# Minibinder variants against SoxR

The target is the redox-sensitive transcriptional activator SoxR from Actinomycetes.

Target sequence: MSNANTLLTVGEAAYRSGATVAALHHYEELGLLSPQRTSGNQRRYPRHMLRRIALIRMASSVGIPLSDIREAMRELPEDRAPNRAEWEHLTGLWRDAIEERIDTLQQMRSQFIECIGCGCLSMSRCSIVNPNDKLAPPPPKASEAG

Starting binder sequence: SVRESLRLFLEADSRYRDVEDAVEAAAAAGSGVSDDEYDEAIDKAWEVVQYYLSKLVKELRALQ

Structure prediction before any mutation:
Amino acid sequence: MSNANTLLTVGEAAYRSGATVAALHHYEELGLLSPQRTSGNQRRYPRHMLRRIALIRMASSVGIPLSDIREAMRELPEDRAPNRAEWEHLTGLWRDAIEERIDTLQQMRSQFIECIGCGCLSMSRCSIVNPNDKLAPPPPKASEAG
Amino acid sequence: SVRESLRLFLEADSRYRDVEDAVEAAAAAGSGVSDDEYDEAIDKAWEVVQYYLSKLVKELRALQ
């Protein structure tokens, strides 16, 4: 039974969103989620909240801090599903942020492979380790007899 | 690729939204389609979203 008005338990929300129960509790503590509470103090998650959880998971998986995620999601309502324009605005911001993160991670991996492949022993010239290109001391002079 | 998985996730999310909009419009029009049929359509669309999200998350972790 899964209509828009269905309230999910924490176990159901975790299963359907792919998040752990611990993660859902942590998101609530940080103000990212505001589930309803029963008289027995059990959490209830409206089904529309699954998409909110999915966005939090996606952004968190690329290392975006949860505080930044919370700031971005302030534009979304918590008591209703976001409309199409609200959702598309947020997913556009996420897309741009994730693409930028992907570019950064791929550049770091590629540059590390290049450092290993060139036989470079100096970490000061590797852009992964020294991204601002701070010069290291010059290498010691090789023997001039050599 | 992670970019393709991101695109597919966003496409699945958009399709899920289209299904929600269609259900809402049909209910407003009094179409006579049962609540169970609406729920099944929404659940199927959600499973696609969750599939591509899980794939995307796995691929992003592999980059790190």
């Amino acid at each position: 039974m899964s209509n828009a008005n269905t309230l999910l338990t924490v176990g159901e929300a975790a299963y359907r969103s792919g998040a752990t129960v611990a993660a859902l509790h942590h998101y609530e503590e940080l103000g990212l989620l505001s589930p309803q509470r029963t008289s027995g103090n059990q959490r209830r998650y409206p089904r529309h909240m699954l998409r909110r959880i999915a966005l939090i998971r996606m952004a968190s998986s690329v290392g975006i801090p949860l505080s930044d995620i919370r700031e971005a999601m302030r534009e979304l309502p918590e008591d209703r599903a976001p409309n199409r324009a609200e959702w598309e605005h947020l997913t556009g911001l996420w897309r741009d942020a994730i693409e930028e993160r992907i570019d950064t991670l791929q550049q770091m991996r590629s540059q590390f492979i290049e450092c290993i492949g060139c036989g470079c022993l100096s970490m000061s010239r590797c852009s992964i380790v020294n991204p601002n290109d701070k010069l290291a001391p010059p290498p010691p002079k090789a023997s001039e007899a050599g | 690729s992670v970019r393709e998985s991101l695109r597919l996730f966003l496409e699945a999310d958009s399709r899920y939204r289209d299904v929600e909009d269609a259900v809402e419009a049909a209910a407003a029009a009094g179409s006579g389609v049962s609540d169970d049929e609406y729920d099944e359509a929404i659940d199927k669309a959600w499973e696609v979203v969750q599939y591509y999200l899980s794939k995307l998350v796995k691929e992003l972790r592999a980059l790190q």

All structures and outcomes here are computed predictions, with no binding measurements behind them.

## 1. D21E

D21E ranks about level with the starting design, which remains the parent sequence. On binder helix 1, D21 forms a salt bridge with target R84. Glutamate keeps the bridge and lays its longer side chain against the arginine, but the extra contact brings no evident benefit.

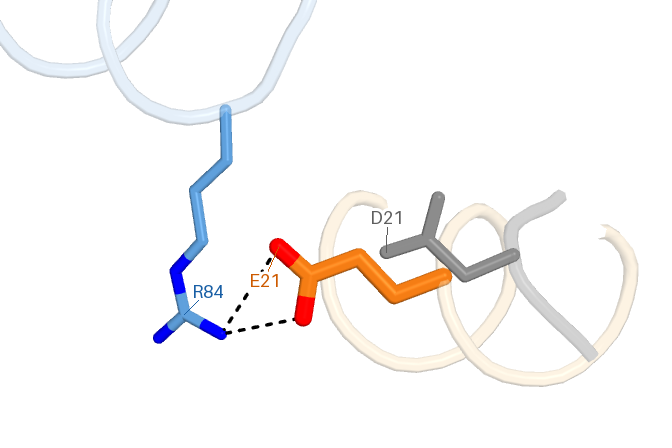
D21E beside target R84, with the old side chain in gray, the new one in orange and target residues in blue. The close-ups each come from a single predicted structure, whose polar contacts are dashed; a bond that most other predictions lack is treated as absent in the text.

## 2. L6Q/R17D/L63F

L6Q/R17D/L63F ranks worse and is dropped. In the parent sequence, L6 rests against target R95 and I98, R17 hydrogen-bonds to the backbone of target P82 and N83, and L63 meets target L105. Making position 6 polar may weaken hydrophobic packing, but the variant cannot be placed reliably, and no single mutation can be blamed.

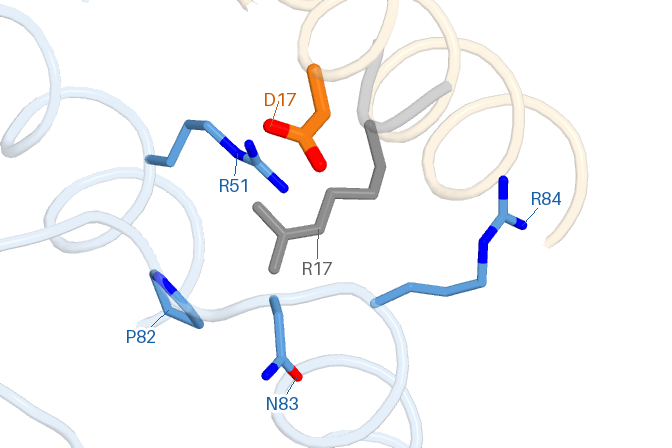
R17D with target R51, P82, N83 and R84.

## 3. R3L/R17L

The score does not clearly separate R3L/R17L from the parent sequence, which stays. Leucine cannot keep the salt bridge from binder R3 to target D103, but at position 17 it removes a positive charge close to target R51 and R84. A loss and a gain may cancel, though the binding geometry is uncertain.

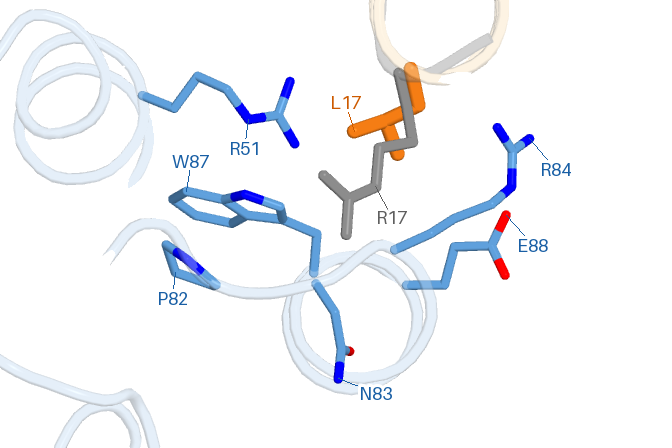
R17L among target R51, R84, W87 and E88.

## 4. R3H/D43Y/V57Y

R3H/D43Y/V57Y is inferior by the score and is not kept. Binder R3 and D43 form salt bridges with target D103 and R16, respectively, while binder V57 sits against target S61. Giving up those charges and adding bulky rings to helix 2 could both hurt, but the new contacts are unresolved.

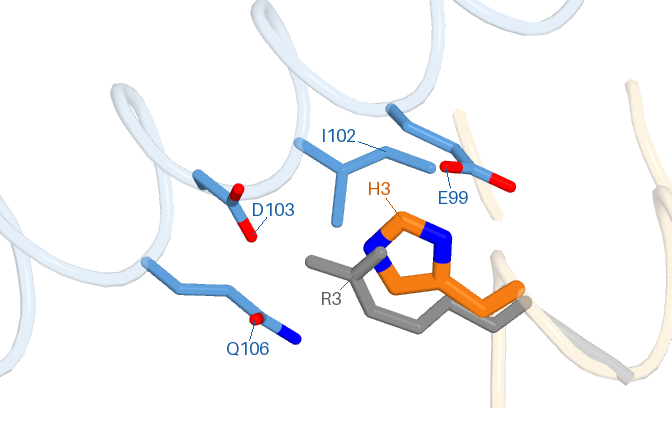
R3H, overlaid on the parent sequence's pose, with target E99, I102, D103 and Q106.

## 5. Q50A

Q50A leaves the ranking essentially unchanged and is not carried forward. Glutamine on binder helix 2 leans against target R16, whereas alanine makes no lasting contact. That contact appears to contribute little in this background.

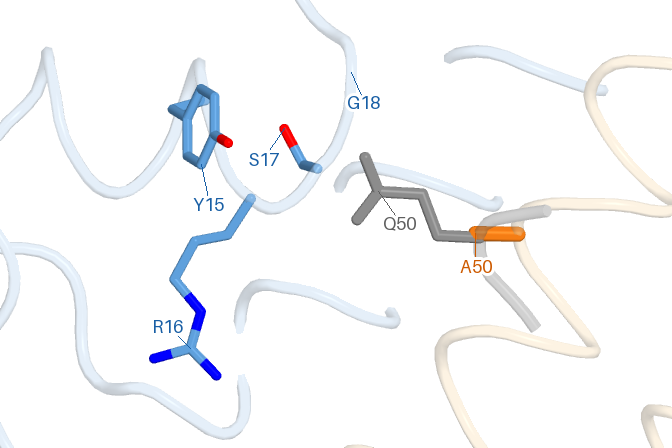
Q50A opposite target Y15, R16, S17 and G18.

## 6. D18Q/W46G/L63H

With D18Q/W46G/L63H the design ranks worse, so the parent sequence stands. Binder W46 lies against target R16, L50 and R51 and hydrogen-bonds to the R16 backbone. Glycine removes that ring and tends to destabilize helices. The other mutations remove a charge facing target R84 and a leucine facing target L105. Any of these could matter, and no dependable model of the complex distinguishes them.

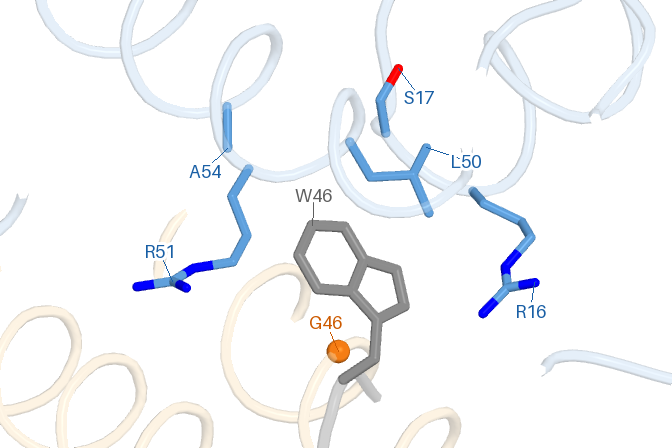
W46G, overlaid on the parent sequence's pose, with target R16, L50 and R51.

## 7. V2Y/L56W

V2Y/L56W ranks worse and is set aside. Binder V2 and L56 make hydrophobic contacts with target I102 and M58, respectively. Large aromatic rings may fit these spots poorly, although the variant's placement is too uncertain to show crowding.

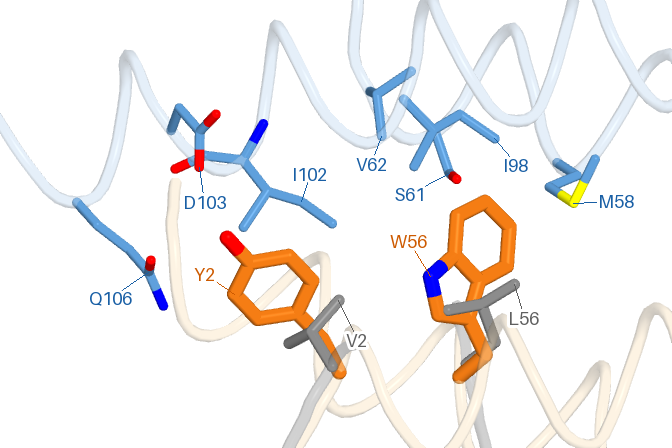
V2Y/L56W, overlaid on the parent sequence's pose, with target M58, V62 and I102.

## 8. V2L/L53W

V2L/L53W roughly ties with the parent sequence and does not replace it. Binder V2 touches target I102, and binder L53 touches target A54 and M58. Both replacements are larger and still hydrophobic. Without a trustworthy pose, it is unclear whether each is tolerated or one offsets the other.

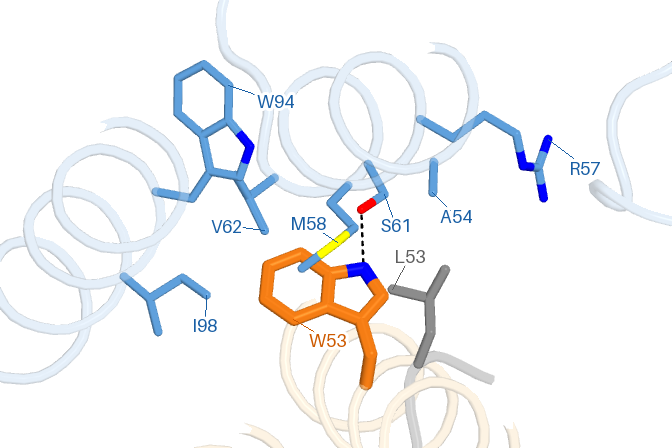
L53W near target A54, R57, M58 and S61.

## 9. D43L/W46L

By the score, D43L/W46L is inferior, and it is discarded. Binder D43 pairs with the charge of target R16, while binder W46 donates a hydrogen bond to that residue's backbone. Leucine can do neither, which suggests that hydrophobicity alone is insufficient here. Where the leucines would sit is not established.

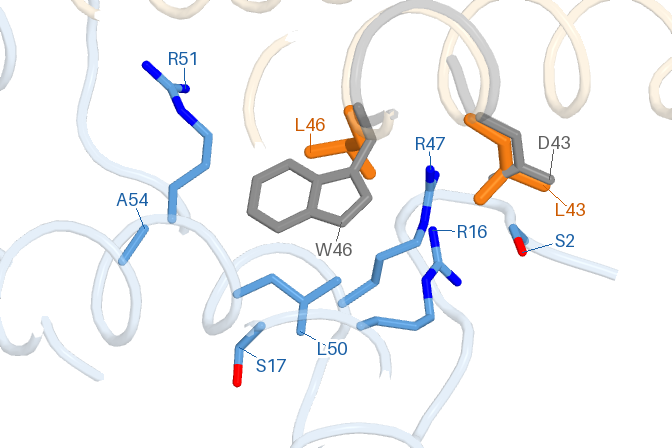
D43L/W46L, overlaid on the parent sequence's pose, with target R16, R47, L50 and R51.

## 10. R17Q

R17Q ranks better and becomes the parent sequence. Binder R17 hydrogen-bonds to the backbone of target P82 and N83, but holds its positive charge near target R51 and R84. Neutral glutamine instead hydrogen-bonds to R51 and still lies against R84. Replacing repulsion with a polar contact probably explains the gain, which comes even though binder E20 loses its salt bridge to target R51.

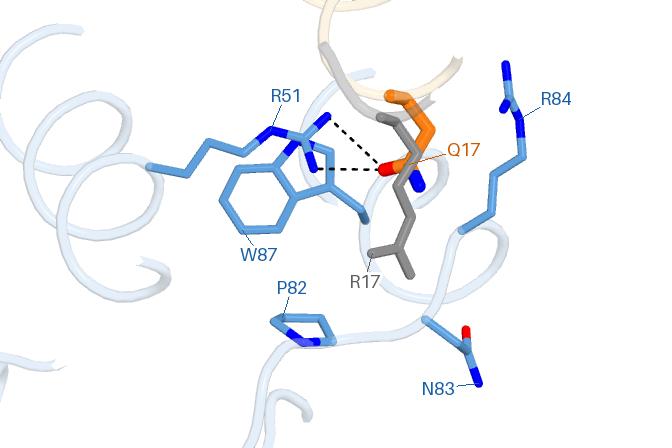
R17Q with target R51, P82, N83 and R84.

## 11. R3H/D18E/W46Y

R3H/D18E/W46Y ranks far worse and is rejected. In the parent sequence, R3 bonds to target D103 and Q106, D18 pairs with target R84, and W46 engages target R16, L50 and R51. The swaps look conservative, yet histidine is shorter and mostly neutral, glutamate shifts the charge outward, and tyrosine moves the hydrogen-bond donor. No reliable complex emerges to show which matters.

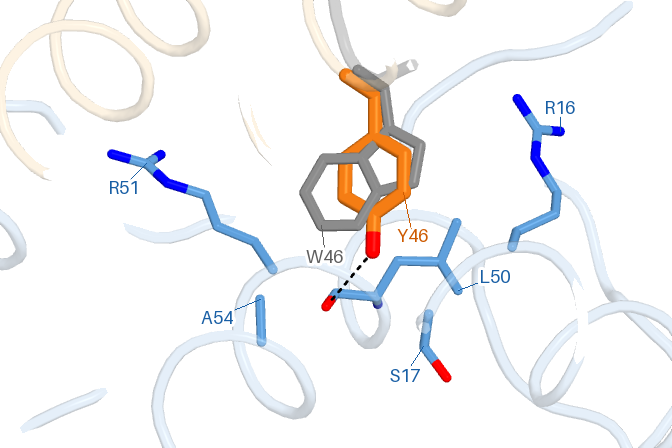
W46Y beside target R16, L50, R51 and A54.

## 12. E20M/S54N

E20M/S54N is far superior by the score, and both mutations enter the parent sequence. Neither binder E20 nor S54 has a steady target contact beforehand. Now M20 on helix 1 touches target A4, and N54 on helix 2 hydrogen-bonds to target R57. Binder Q50 also gains a hydrogen bond to the backbone of target Y15. Recruiting idle positions plausibly extends the interface, but the credit cannot be divided between the mutations.

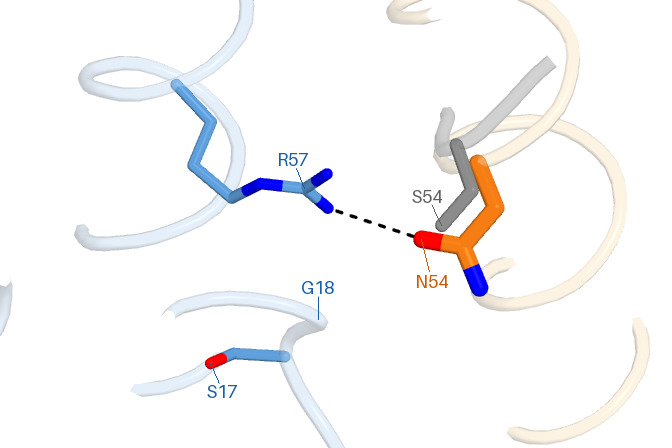
S54N with target S17, G18 and R57.

## 13. Q17M/I42L

Q17M/I42L ranks far worse, leaving the parent sequence in place. Binder M17 lies against target R51, R84 and W87 but lacks glutamine's hydrogen bond to R51. Binder L42 keeps the contact with target N3 and loses the one with R47. The missing hydrogen bond is a plausible cause, though this pair does not isolate it.

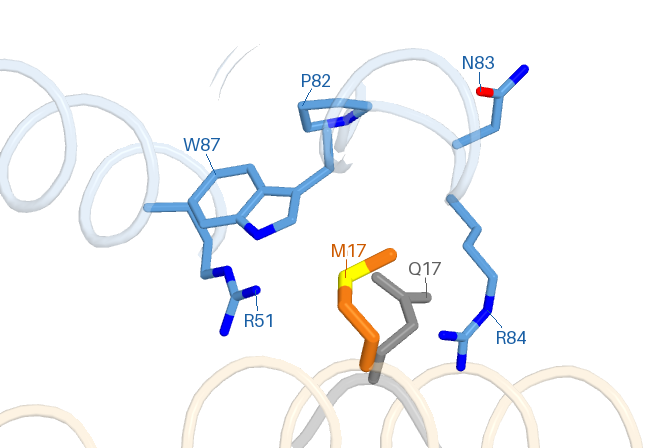
Q17M among target R51, R84 and W87.

## 14. V2H/Y16W/V57Q

The variant V2H/Y16W/V57Q is far inferior by the score and goes no further. Binder V2, Y16 and V57 rest against target I102, R51 and R57, respectively. Making the valines polar and enlarging the ring could disturb packing on both helices, but the new arrangement cannot be predicted with confidence.

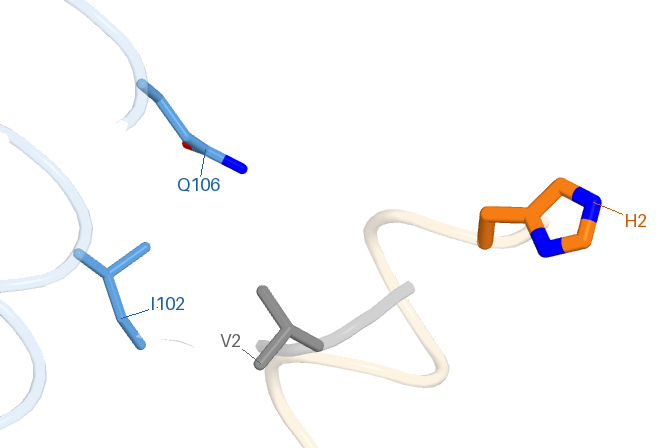
V2H, overlaid on the parent sequence's pose, with target I102 and Q106.

## 15. V2L

On its own, V2L ranks far worse, so valine stays. Leucine still touches target I102, and the differences appear elsewhere: binder M20, I42 and L60 lose contacts with target A4, R47 and M58, respectively, while binder D13 and Q50 gain hydrogen bonds. The local contact does not explain the drop. Since V2L/L53W is neutral in variant 8, the effect seems to depend on the surrounding sequence.

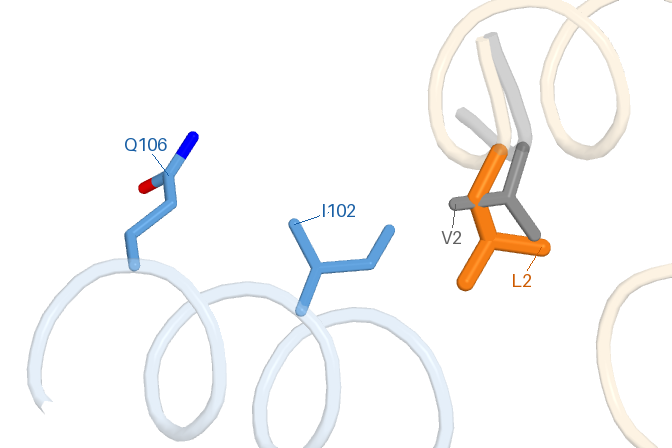
V2L beside target I102 and Q106.

## 16. F9Q/L10A/D13V

F9Q/L10A/D13V ranks far worse and is not adopted. Binder Q9 and A10 only graze target M58 and R95, which their predecessors contact fully. Binder V13 still meets target W87, but gives up aspartate's hydrogen bond to it and the salt bridge to target R51. Binder Q17 also loses its bond to R51. The combined loss of packing and polar contacts along helix 1 probably accounts for the result.

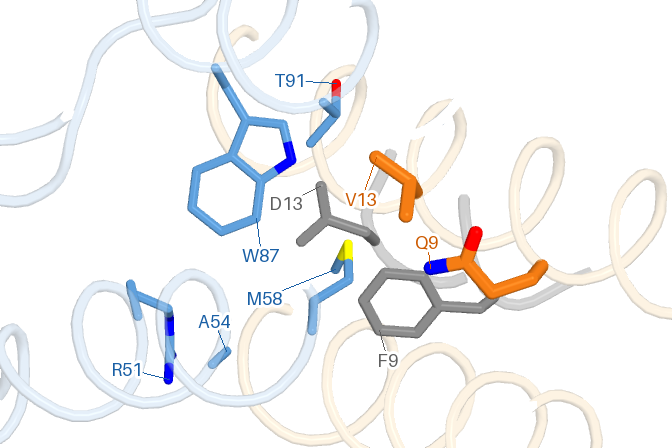
F9Q/D13V with target R51, M58 and W87.

## 17. L10F/I42L/D43N

L10F/I42L/D43N ranks better and is carried forward as the parent sequence. Binder F10 keeps leucine's contact with target R95 and also reaches target M58 and T91. Binder N43 replaces salt bridges to target R16 and R47 with hydrogen bonds, and binder L42 retains contact with target N3 and R47. Binder M20 switches from target A4 to R51.

The ring's broader packing may drive the gain, but it is not tested alone. The presence of I42L here also makes Q17M the likelier liability in variant 13.

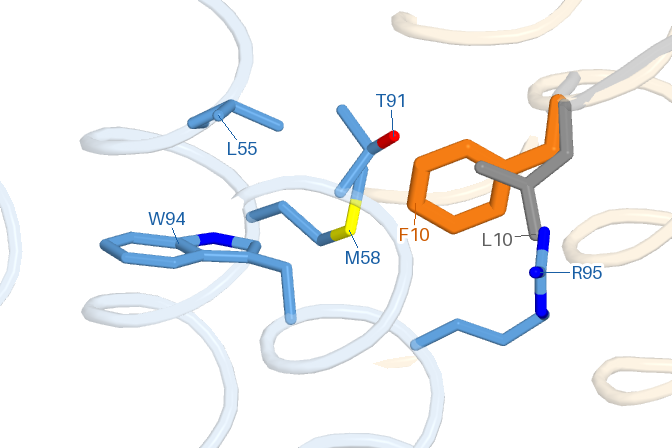
L10F with target M58, T91, W94 and R95.

## 18. D13G/L53E

By the score, D13G/L53E is far inferior, and the parent sequence is retained. Binder G13 loses the bonds to target R51 and W87 and only brushes target M58 and W87. At binder position 53, a hydrophobic contact with target A4's distant neighbor in the fold, A54, gives way to a charged side chain against target S61. The binder shifts, and its Y16 and Q17 lose packing with target R51 and R84. Either mutation could trigger that movement.

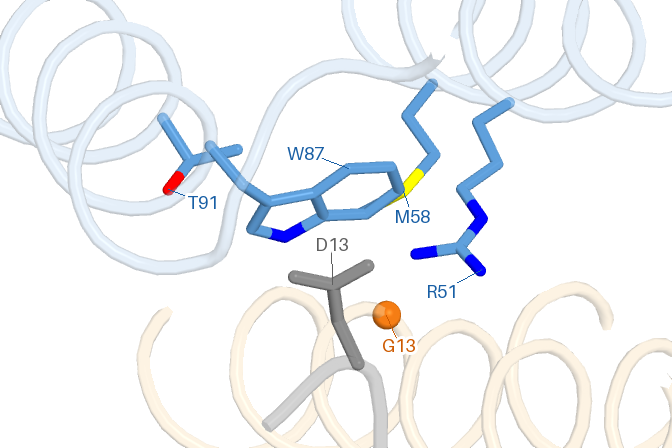
D13G with target R51, M58, W87 and T91.

## Best design

Variant 17 is the best overall. It carries L10F/R17Q/E20M/I42L/D43N/S54N, ranks far better than the start and has a confidently predicted interface.

Final binder sequence: SVRESLRLFFEADSRYQDVMDAVEAAAAAGSGVSDDEYDEALNKAWEVVQYYLNKLVKELRALQ

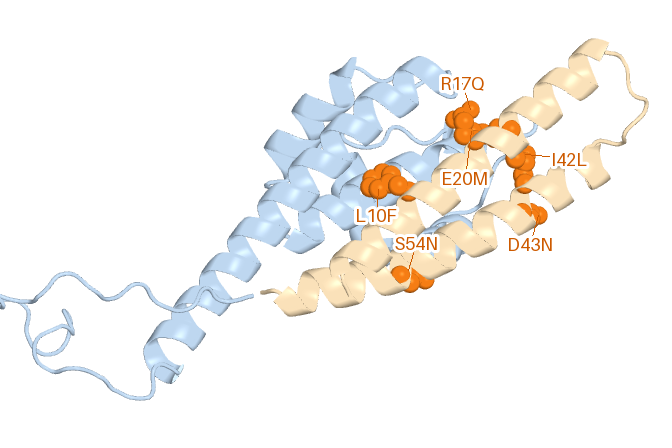
The whole final complex, with the target in pale blue, the binder in pale orange and side chains that differ from the start as orange spheres.

## What SoxR wants from a binder

The predictions favor acids and neutral amides facing the target's arginines. Binder D13 and Q17 engage target R51, binder D18 and D21 pair with target R84, and binder D39, N43 and N54 meet target R47, R16 and R57. Position 17 offers the clearest evidence, since glutamine alone outranks arginine there. Positive charge has a place at binder R3, opposite target D103.

They also favor hydrophobic side chains along target A54, M58, V62, I98, I102 and L105: aromatic F9 and F10 in the binder, with aliphatic V2, L6, L53, L56, L60 and L63. Binder W46 combines packing with a hydrogen bond to the target backbone, and binder Y16 and M20 cover target R51.

The predictions argue against positive charge at binder position 17 and against enlarging V2 in the later designs. Every variant that replaces binder D13 or W46 also ranks worse, so both appear worth keeping, although neither is changed in isolation.